Client: The target is a Barstar family protein from Erysipelothrix sp.

Target sequence: MSKFVYVLNGKVMKSKKQTHIYLKERFDFPDYYGHNLDALFDMLTGYNDSTKLNIVLIYTDDLIINQPEYGEQLIITLMEASLANDKIQLKISPQKSKSII

Starting nanobody, numbered sequentially along the chain: DVQLVESGGGLVHPGGSLRLSCAASGRSLSTFMVGWFRQAPGKDREFVAAIHPVRDKTYYADSVQGRFTISRDNDKNSVYLQMNSLKPEDTAVYYCAAGYSLDEATSAEEYDYWGRGTQVTVSS

In silico complex, binder last:
């Protein structure tokens, strides 16, 4: 049991402001978190715990419906962070995940 | 929802060329891995090629490596498959597919959206 799994719900993220409030709370980011995608990328690529962080984004279609441009930017940011830091694992589903990791 | 429409199929002689297009509507392809699969009558569907949204990394089946080229045009919300040096064994229905996979390009299960297909026939 050496993994953390963070399920991100695309239905909740309805605006830029709501998105970063949600992400700050889900990830327990410190108060200096900048509430933008560059800040998110920095927090994820700076993660260096011995335990891998598993991010599962579900209801991704709803995220895109809610935020067509910003939702796409968020997805790309998560993908880039996962590729840049092997401690970050990412799974993306258009709808509810079939299983909890 | 993403709607994928393939075009550019047809009849061509061995050694000829065709360019397939996959046009998307409803949503941008900018976050999707887009792949091409093909199925000949009586055979299993097989992977052909894919292109990933991050850095446009490309993947090819061994049987088409060096003959086929996949490319992306985000301005036209489209992906293309340039098929050169076509052989009779390339005869199949070609399907465009899109999904959120990071690196599992060859598995059809990783693609969530599928087009209806376009027929390619290579025959004298």
């Amino acid at each position: 049991m050496s993994k953390f799994v963070y399920v991100l719900n695309g239905k909740v993220m309805k605006s830029k402001k709501q998105t970063h409030i949600y992400l700050k709370e889900r990830f327990d980011f410190p108060d200096y978190y900048g509430h933008n995608l560059d800040a998110l990328f920095d927090m994820l690529t700076g993660y260096n715990d011995s335990t891998k962080l598993n991010i599962v984004l579900i209801y991704t279609d709803d995220l895109i419906i809610n935020q067509p441009e910003y939702g796409e930017q968020l997805i790309i940011t998560l993908m880039e962070a996962s590729l840049a830091n092997d401690k970050i694992q990412l799974k993306i589903s258009p709808q509810k995940s079939k299983s909890i990791i | 929802d993403v709607q994928l429409v393939e075009s550019g199929g047809g009849l061509v002689h061995p050694g000829g060329s065709l360019r397939l297009s996959c046009a998307a509507s409803g949503r941008s392809l900018s976050t999707f891995m887009v792949g091409w699969f093909r199925q000949a009558p009586g055979k299993d569907r097989e992977f052909v090629a894919a292109i990933h949204p991050v850095r446009d990394k490309t993947y090819y089946a061994d049987s088409v490596q060096g003959r086929f080229t996949i490319s992306r045009d985000n301005d036209k919300n489209s992906v293309y498959l340039q098929m050169n040096s076509l052989k009779p064994e390339d005869t199949a229905v070609y399907y465009c597919a899109a999904g959120y996979s990071l690196d599992e390009a060859t598995s059809a299960e990783e693609y969530d959206y599928w087009g209806r297909g376009t027929q390619v026939t290579v025959s004298s």

Consultant: Every structure and binding effect discussed here is computed, and none is measured.

Client: What does Ser107Thr, in the binder's CDR3, do?

Consultant: Predicted affinity is essentially unchanged. Neither serine nor threonine makes a lasting contact with the target, so the added methyl group probably has nothing to act on. The starting design remains the reference, the best so far against which a variant is compared.

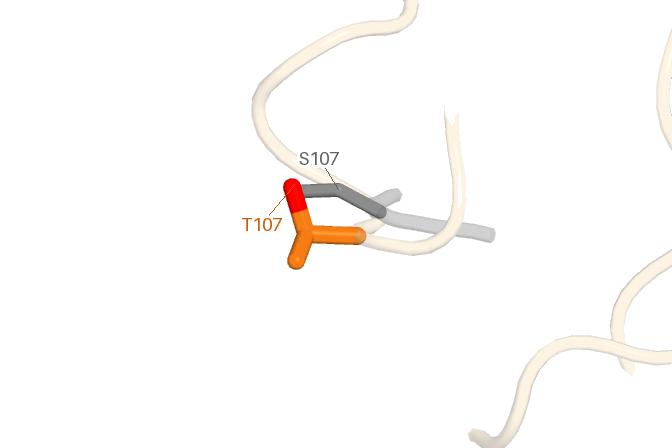
Ser107Thr is shown with the old side chain gray and the new one orange; target residues, blue in the close-ups, are too distant to appear here. Dashes in these pictures mark polar contacts in a single prediction; the text goes by what most predictions agree on, which may be fewer bonds.

Client: What about Tyr100Leu, in the same loop?

Consultant: The predicted effect is negative. In the reference, Tyr100 rests against the target's Thr60, Ile92 and Pro94, a largely nonpolar patch. The variant cannot be placed reliably on the target, so its contacts are unknown. Leucine is hydrophobic too, but it may lack the reach and flat surface to cover that patch.

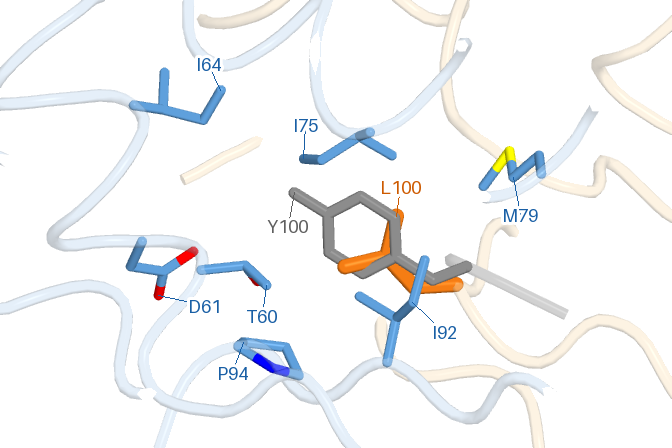
Tyr100Leu is shown among target residues including Thr60, Ile92 and Pro94.

Client: How does Asp112Val, also in CDR3, fare?

Consultant: Predicted affinity falls. Asp112 lies against the target's Pro94, and with valine no dependable binding arrangement emerges. A nonpolar side chain might seem a natural neighbour for proline, so that contact does not explain the loss. Aspartate may help shape the loop or suit a partly exposed position.

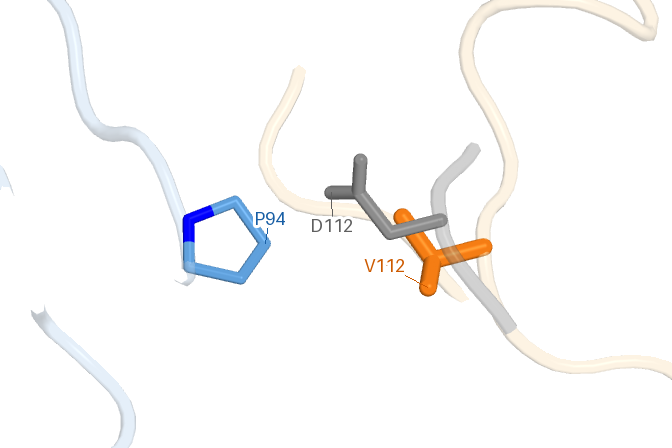
Asp112Val is shown beside the target's Pro94.

Client: And Val54Tyr, in CDR2?

Consultant: The modelled interface deteriorates. Val54 sits against a target helix, touching Met79, Glu80 and Leu83, whereas the tyrosine variant's placement is uncertain. A plausible reading is that a compact, branched side chain fits this surface and a large ring is hard to accommodate.

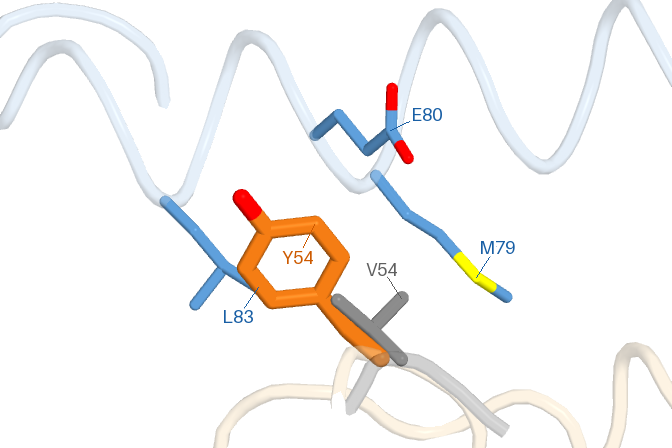
Val54Tyr is shown with the target's Met79, Glu80 and Leu83.

Client: What happens with Tyr100Lys?

Consultant: Predicted affinity falls sharply. The ring that meets the target's Thr60, Ile92 and Pro94 is gone, and the model finds no convincing way to dock the variant. The loss is larger than with leucine, perhaps because lysine also brings a charge that is costly to bury on a nonpolar surface.

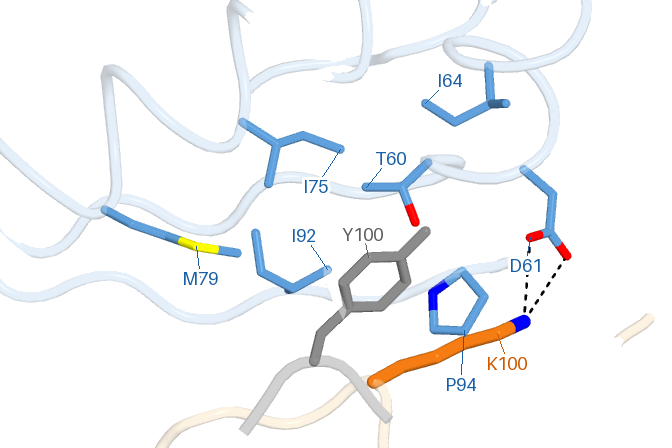
Tyr100Lys is shown with nearby target residues, among them Thr60, Ile92 and Pro94.

Client: What does Tyr113Arg do at the end of CDR3?

Consultant: Its predicted effect is negative. Tyrosine's hydrogen bond to the target's Asp61 becomes a salt bridge. Elsewhere, binder Ser28 gains a hydrogen bond to target Glu72, binder Arg55 replaces Val54 against target Leu83, and binder Asp112 leaves target Pro94. The new charge pair apparently does not compensate for what is given up, though no single change clearly accounts for the result.

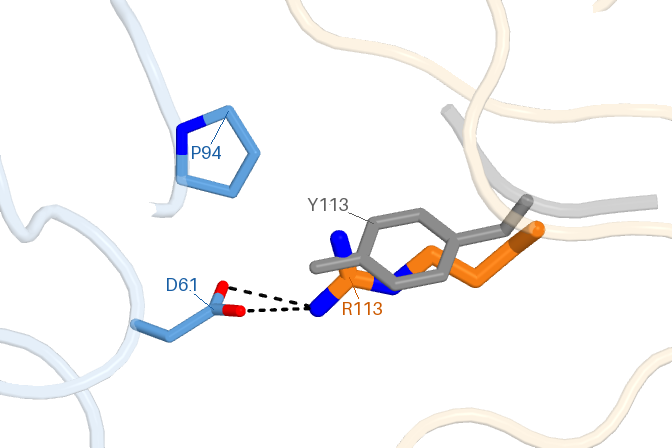
Tyr113Arg is shown with the target's Asp61 and Pro94.

Client: How about Ser28Arg, in CDR1?

Consultant: The predicted effect is neutral, so the reference keeps serine. Ser28 only grazes the target's Glu72, and arginine does the same. Opposite charges are near each other, but no salt bridge appears in the model.

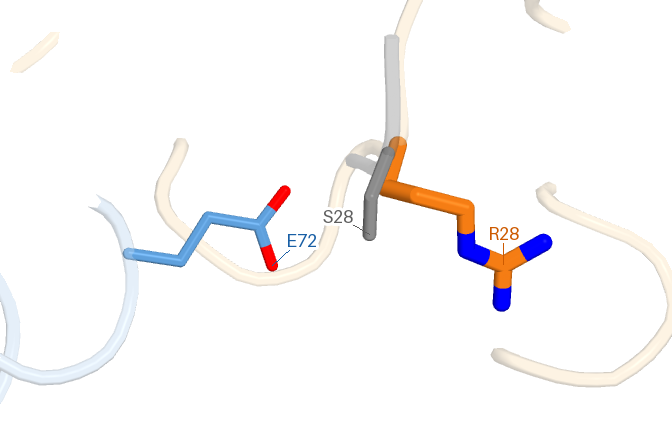
Ser28Arg is shown near the target's Glu72.

Client: What comes of Tyr100Gly?

Consultant: Predicted affinity drops. Glycine leaves no side chain to cover the target's Thr60, Ile92 and Pro94, and it may loosen the loop, although the variant's bound structure is too uncertain to tell. With leucine, lysine and glycine all behind tyrosine, the large aromatic side chain seems to matter.

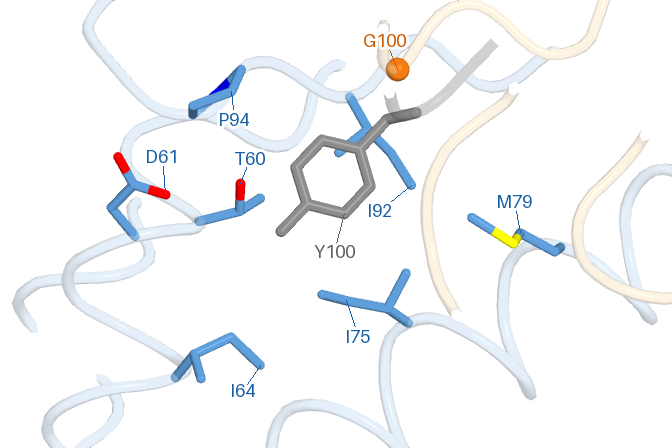
Tyr100Gly is shown facing a target patch that includes Thr60, Ile92 and Pro94.

Client: And Val54Gln?

Consultant: The effect on predicted binding is negative. Valine's contacts with the target's Met79, Glu80 and Leu83 give way to a complex too poorly defined to read. Glutamine and tyrosine are both longer and more polar than valine, so either size or polarity could explain the two losses.

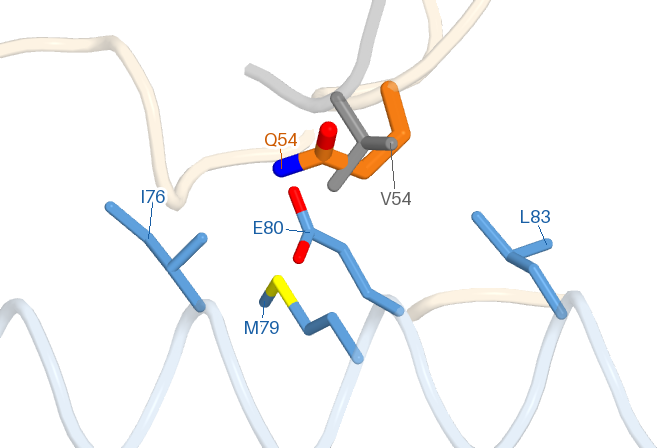
Val54Gln is shown with the target's Ile76, Met79, Glu80 and Leu83.

Client: What is the result of Ser28Asp?

Consultant: The modelled interface deteriorates. Serine is at the fringe of the site, just brushing the target's Glu72, and the aspartate variant has no trustworthy placement. Repulsion between two carboxylates is a reasonable inference, and it fits with arginine being tolerated here.

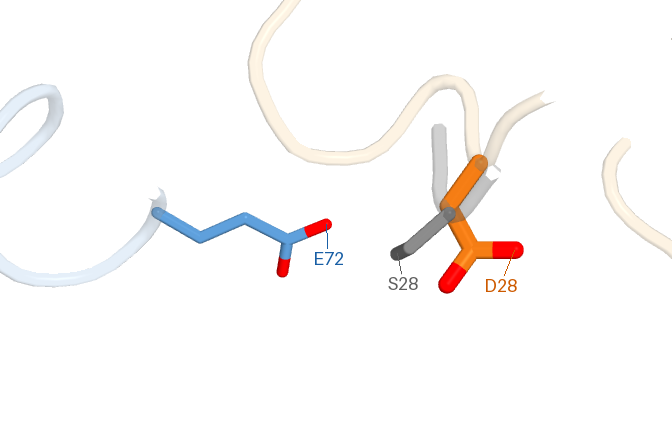
Ser28Asp is shown next to the target's Glu72.

Client: What about Arg27Trp, next door in CDR1?

Consultant: Predicted affinity rises, and this variant becomes the reference. Arg27 lies against the target's Asp61 and Ile64 and forms a salt bridge with Asp61. Tryptophan gives up the bridge, still touches both residues and reaches Ile65 as well. Binder Pro53 also settles against target Ile76. The broad indole ring probably gains more from covering this partly hydrophobic helix than an exposed charge pair provides.

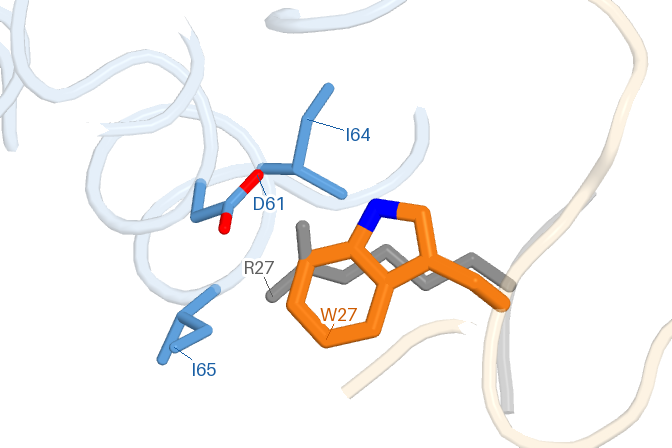
Arg27Trp is shown with the target's Asp61, Ile64 and Ile65.

Client: With Trp27 in place, what does His52Gln do in CDR2?

Consultant: The modelled interface improves, making Arg27Trp/His52Gln the reference. His52 only skims the target's Met79 and Leu83, and glutamine skims just Leu83. The neighbours change more: binder Pro53 shifts from target Ile76 to Met79, and binder Arg55 comes to rest on Leu83. Meanwhile, binder Trp27 loses target Ile65, and binder Leu102 loses target Leu90. Glutamine may let CDR2 sit better on the helix, but these mixed changes leave the cause uncertain.

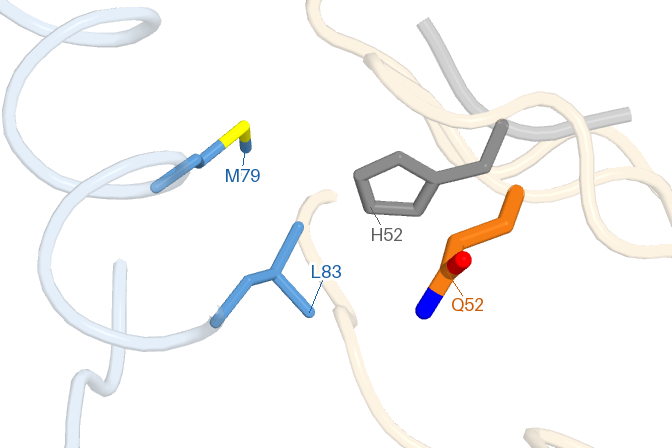
His52Gln is shown near the target's Met79 and Leu83.

Client: How does Tyr111Val, in CDR3, compare?

Consultant: The predicted effect is strongly negative. Tyr111 has only a glancing contact with the target's Lys98, yet the valine variant cannot be docked with any certainty. So slight a contact does not explain so large a loss. The ring may support the conformation of CDR3 from within the nanobody.

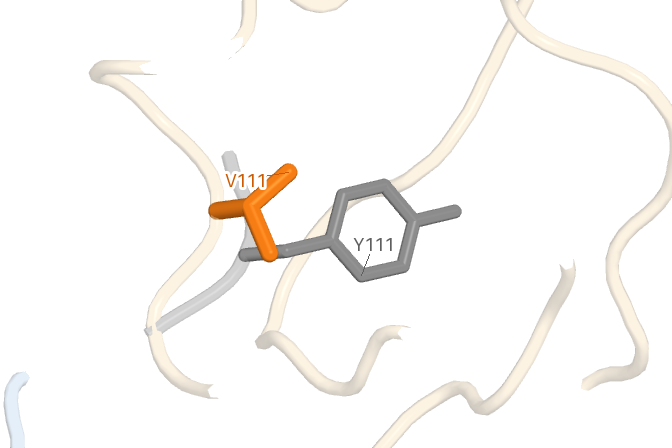
Tyr111Val is shown laid onto the earlier design's pose, with no target residue near enough to draw.

Client: And Gly99Leu, in that same loop?

Consultant: The predicted effect is positive, and the reference becomes Arg27Trp/His52Gln/Gly99Leu. Neither glycine nor leucine holds a contact with the target, but binder Leu102 now reaches target Leu83. The benefit is probably indirect: leucine restricts the backbone more than glycine does and may fill space within the binder, helping to position CDR3.

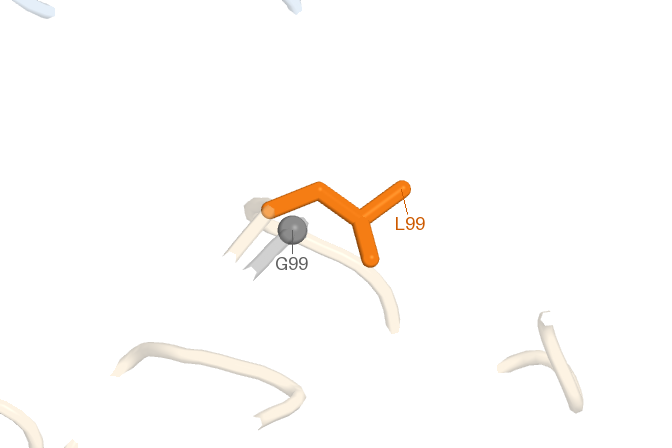
Gly99Leu is shown with no target residue within drawing distance.

Client: What does Tyr113Trp do to this reference?

Consultant: Predicted affinity falls. Tyr113 now both donates a hydrogen bond to the target's Asp61 and leans on Pro94. Tryptophan keeps the proline contact but loses the hydrogen bond. Binder Tyr100, which is off Pro94 in this reference, regains it, while binder Asp112 loses it. A larger ring seems a poor trade for a well-placed hydroxyl.

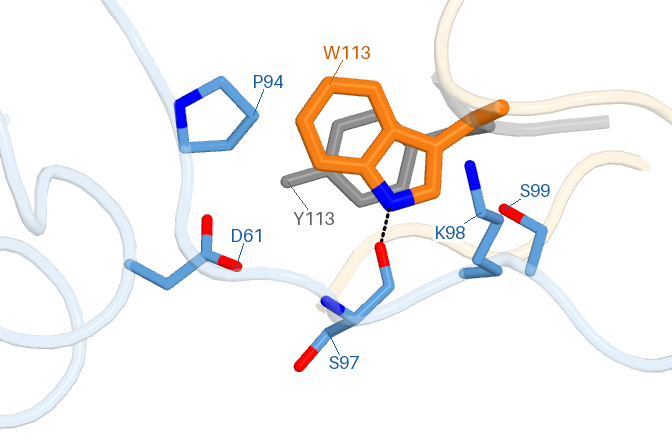
Tyr113Trp is shown with the target's Asp61, Pro94, Ser97, Lys98 and Ser99.

Client: What about Tyr113Ile?

Consultant: The modelled interface deteriorates severely. Isoleucine keeps neither the bond to the target's Asp61 nor the contact with Pro94. Binder Asp112 also comes away from Pro94, and binder Thr31 from target Glu72. Losing both of tyrosine's roles may be why this costs more than tryptophan does.

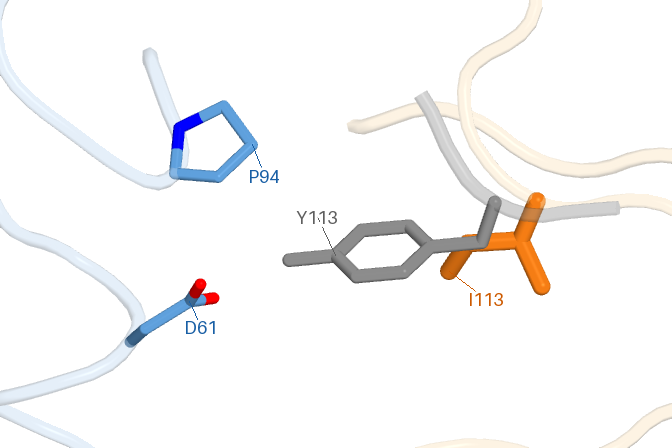
Tyr113Ile is shown with the target's Asp61 and Pro94.

Client: How does Tyr113Arg fare on the current reference?

Consultant: Predicted affinity holds about level, so tyrosine stays. Arginine forms a salt bridge with the target's Asp61 in place of the hydrogen bond and gives up Pro94, as does binder Asp112. Binder Tyr100 gains both a hydrogen bond to Asp61 and contact with Pro94. That compensation may explain why a substitution that is unfavorable in the starting design is neutral here.

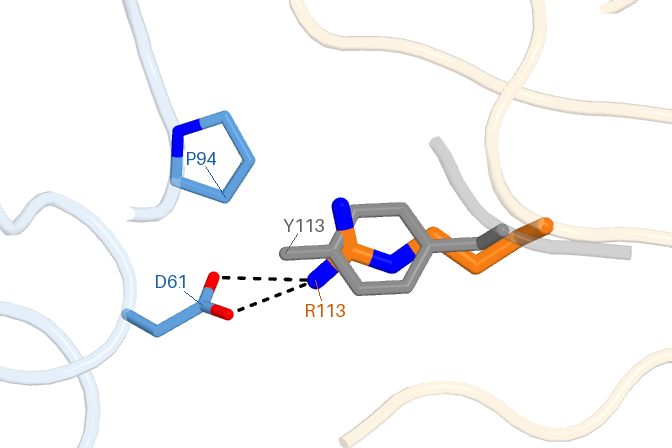
Tyr113Arg is shown beside the target's Asp61 and Pro94.

Client: Which design is best overall?

Consultant: It is Arg27Trp/His52Gln/Gly99Leu. Its predicted binding is far better than that of the starting design, and its interface is modelled with confidence.

Final sequence: DVQLVESGGGLVHPGGSLRLSCAASGWSLSTFMVGWFRQAPGKDREFVAAIQPVRDKTYYADSVQGRFTISRDNDKNSVYLQMNSLKPEDTAVYYCAALYSLDEATSAEEYDYWGRGTQVTVSS

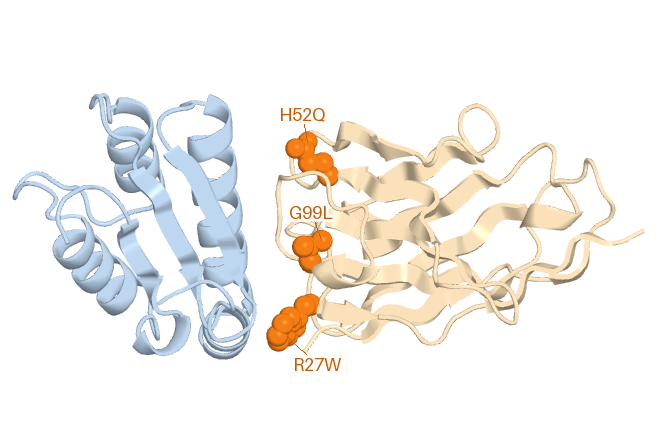
The whole final complex is shown with the target pale blue, the binder pale orange and the side chains of Arg27Trp/His52Gln/Gly99Leu as orange spheres.

Client: What does this target want from a binder?

Consultant: The predictions favor well-fitted cover of its hydrophobic surface, with hydrogen bonds to the acidic residues alongside. In CDR1, that means tryptophan at 27 against the target's Asp61 and Ile64. Binder Ser28 and Ser30 bond to target Glu72, and binder Thr31 meets Glu72, Ile75 and Ile76, though no variant tests 30 or 31.

In CDR2, they favor compact, nonpolar valine at 54 against the target's Met79, Glu80 and Leu83, flanked by binder Pro53 and Arg55, with glutamine preferred over histidine at 52. In CDR3, they favor tyrosine at 100, which in the final model covers the target's Thr60, Ile75 and Ile92, while binder Leu102 lies on Met79 and Leu83. Position 113 does best with a partner for target Asp61: tyrosine serves and also touches Pro94, whereas arginine matches it only in the improved background. Leucine at 99 and tyrosine at 111 are favored despite little or no direct contact, possibly because they support the loop.

The predictions argue against smaller or charged replacements for Tyr100, longer and more polar side chains at 54, an acid at 28, valine at 111 or 112, and residues at 113 that abandon Asp61. They also give no reason to add positive charge merely because a target acid is near, since arginine brings no predicted gain at 28 or 113 and trails tryptophan at 27.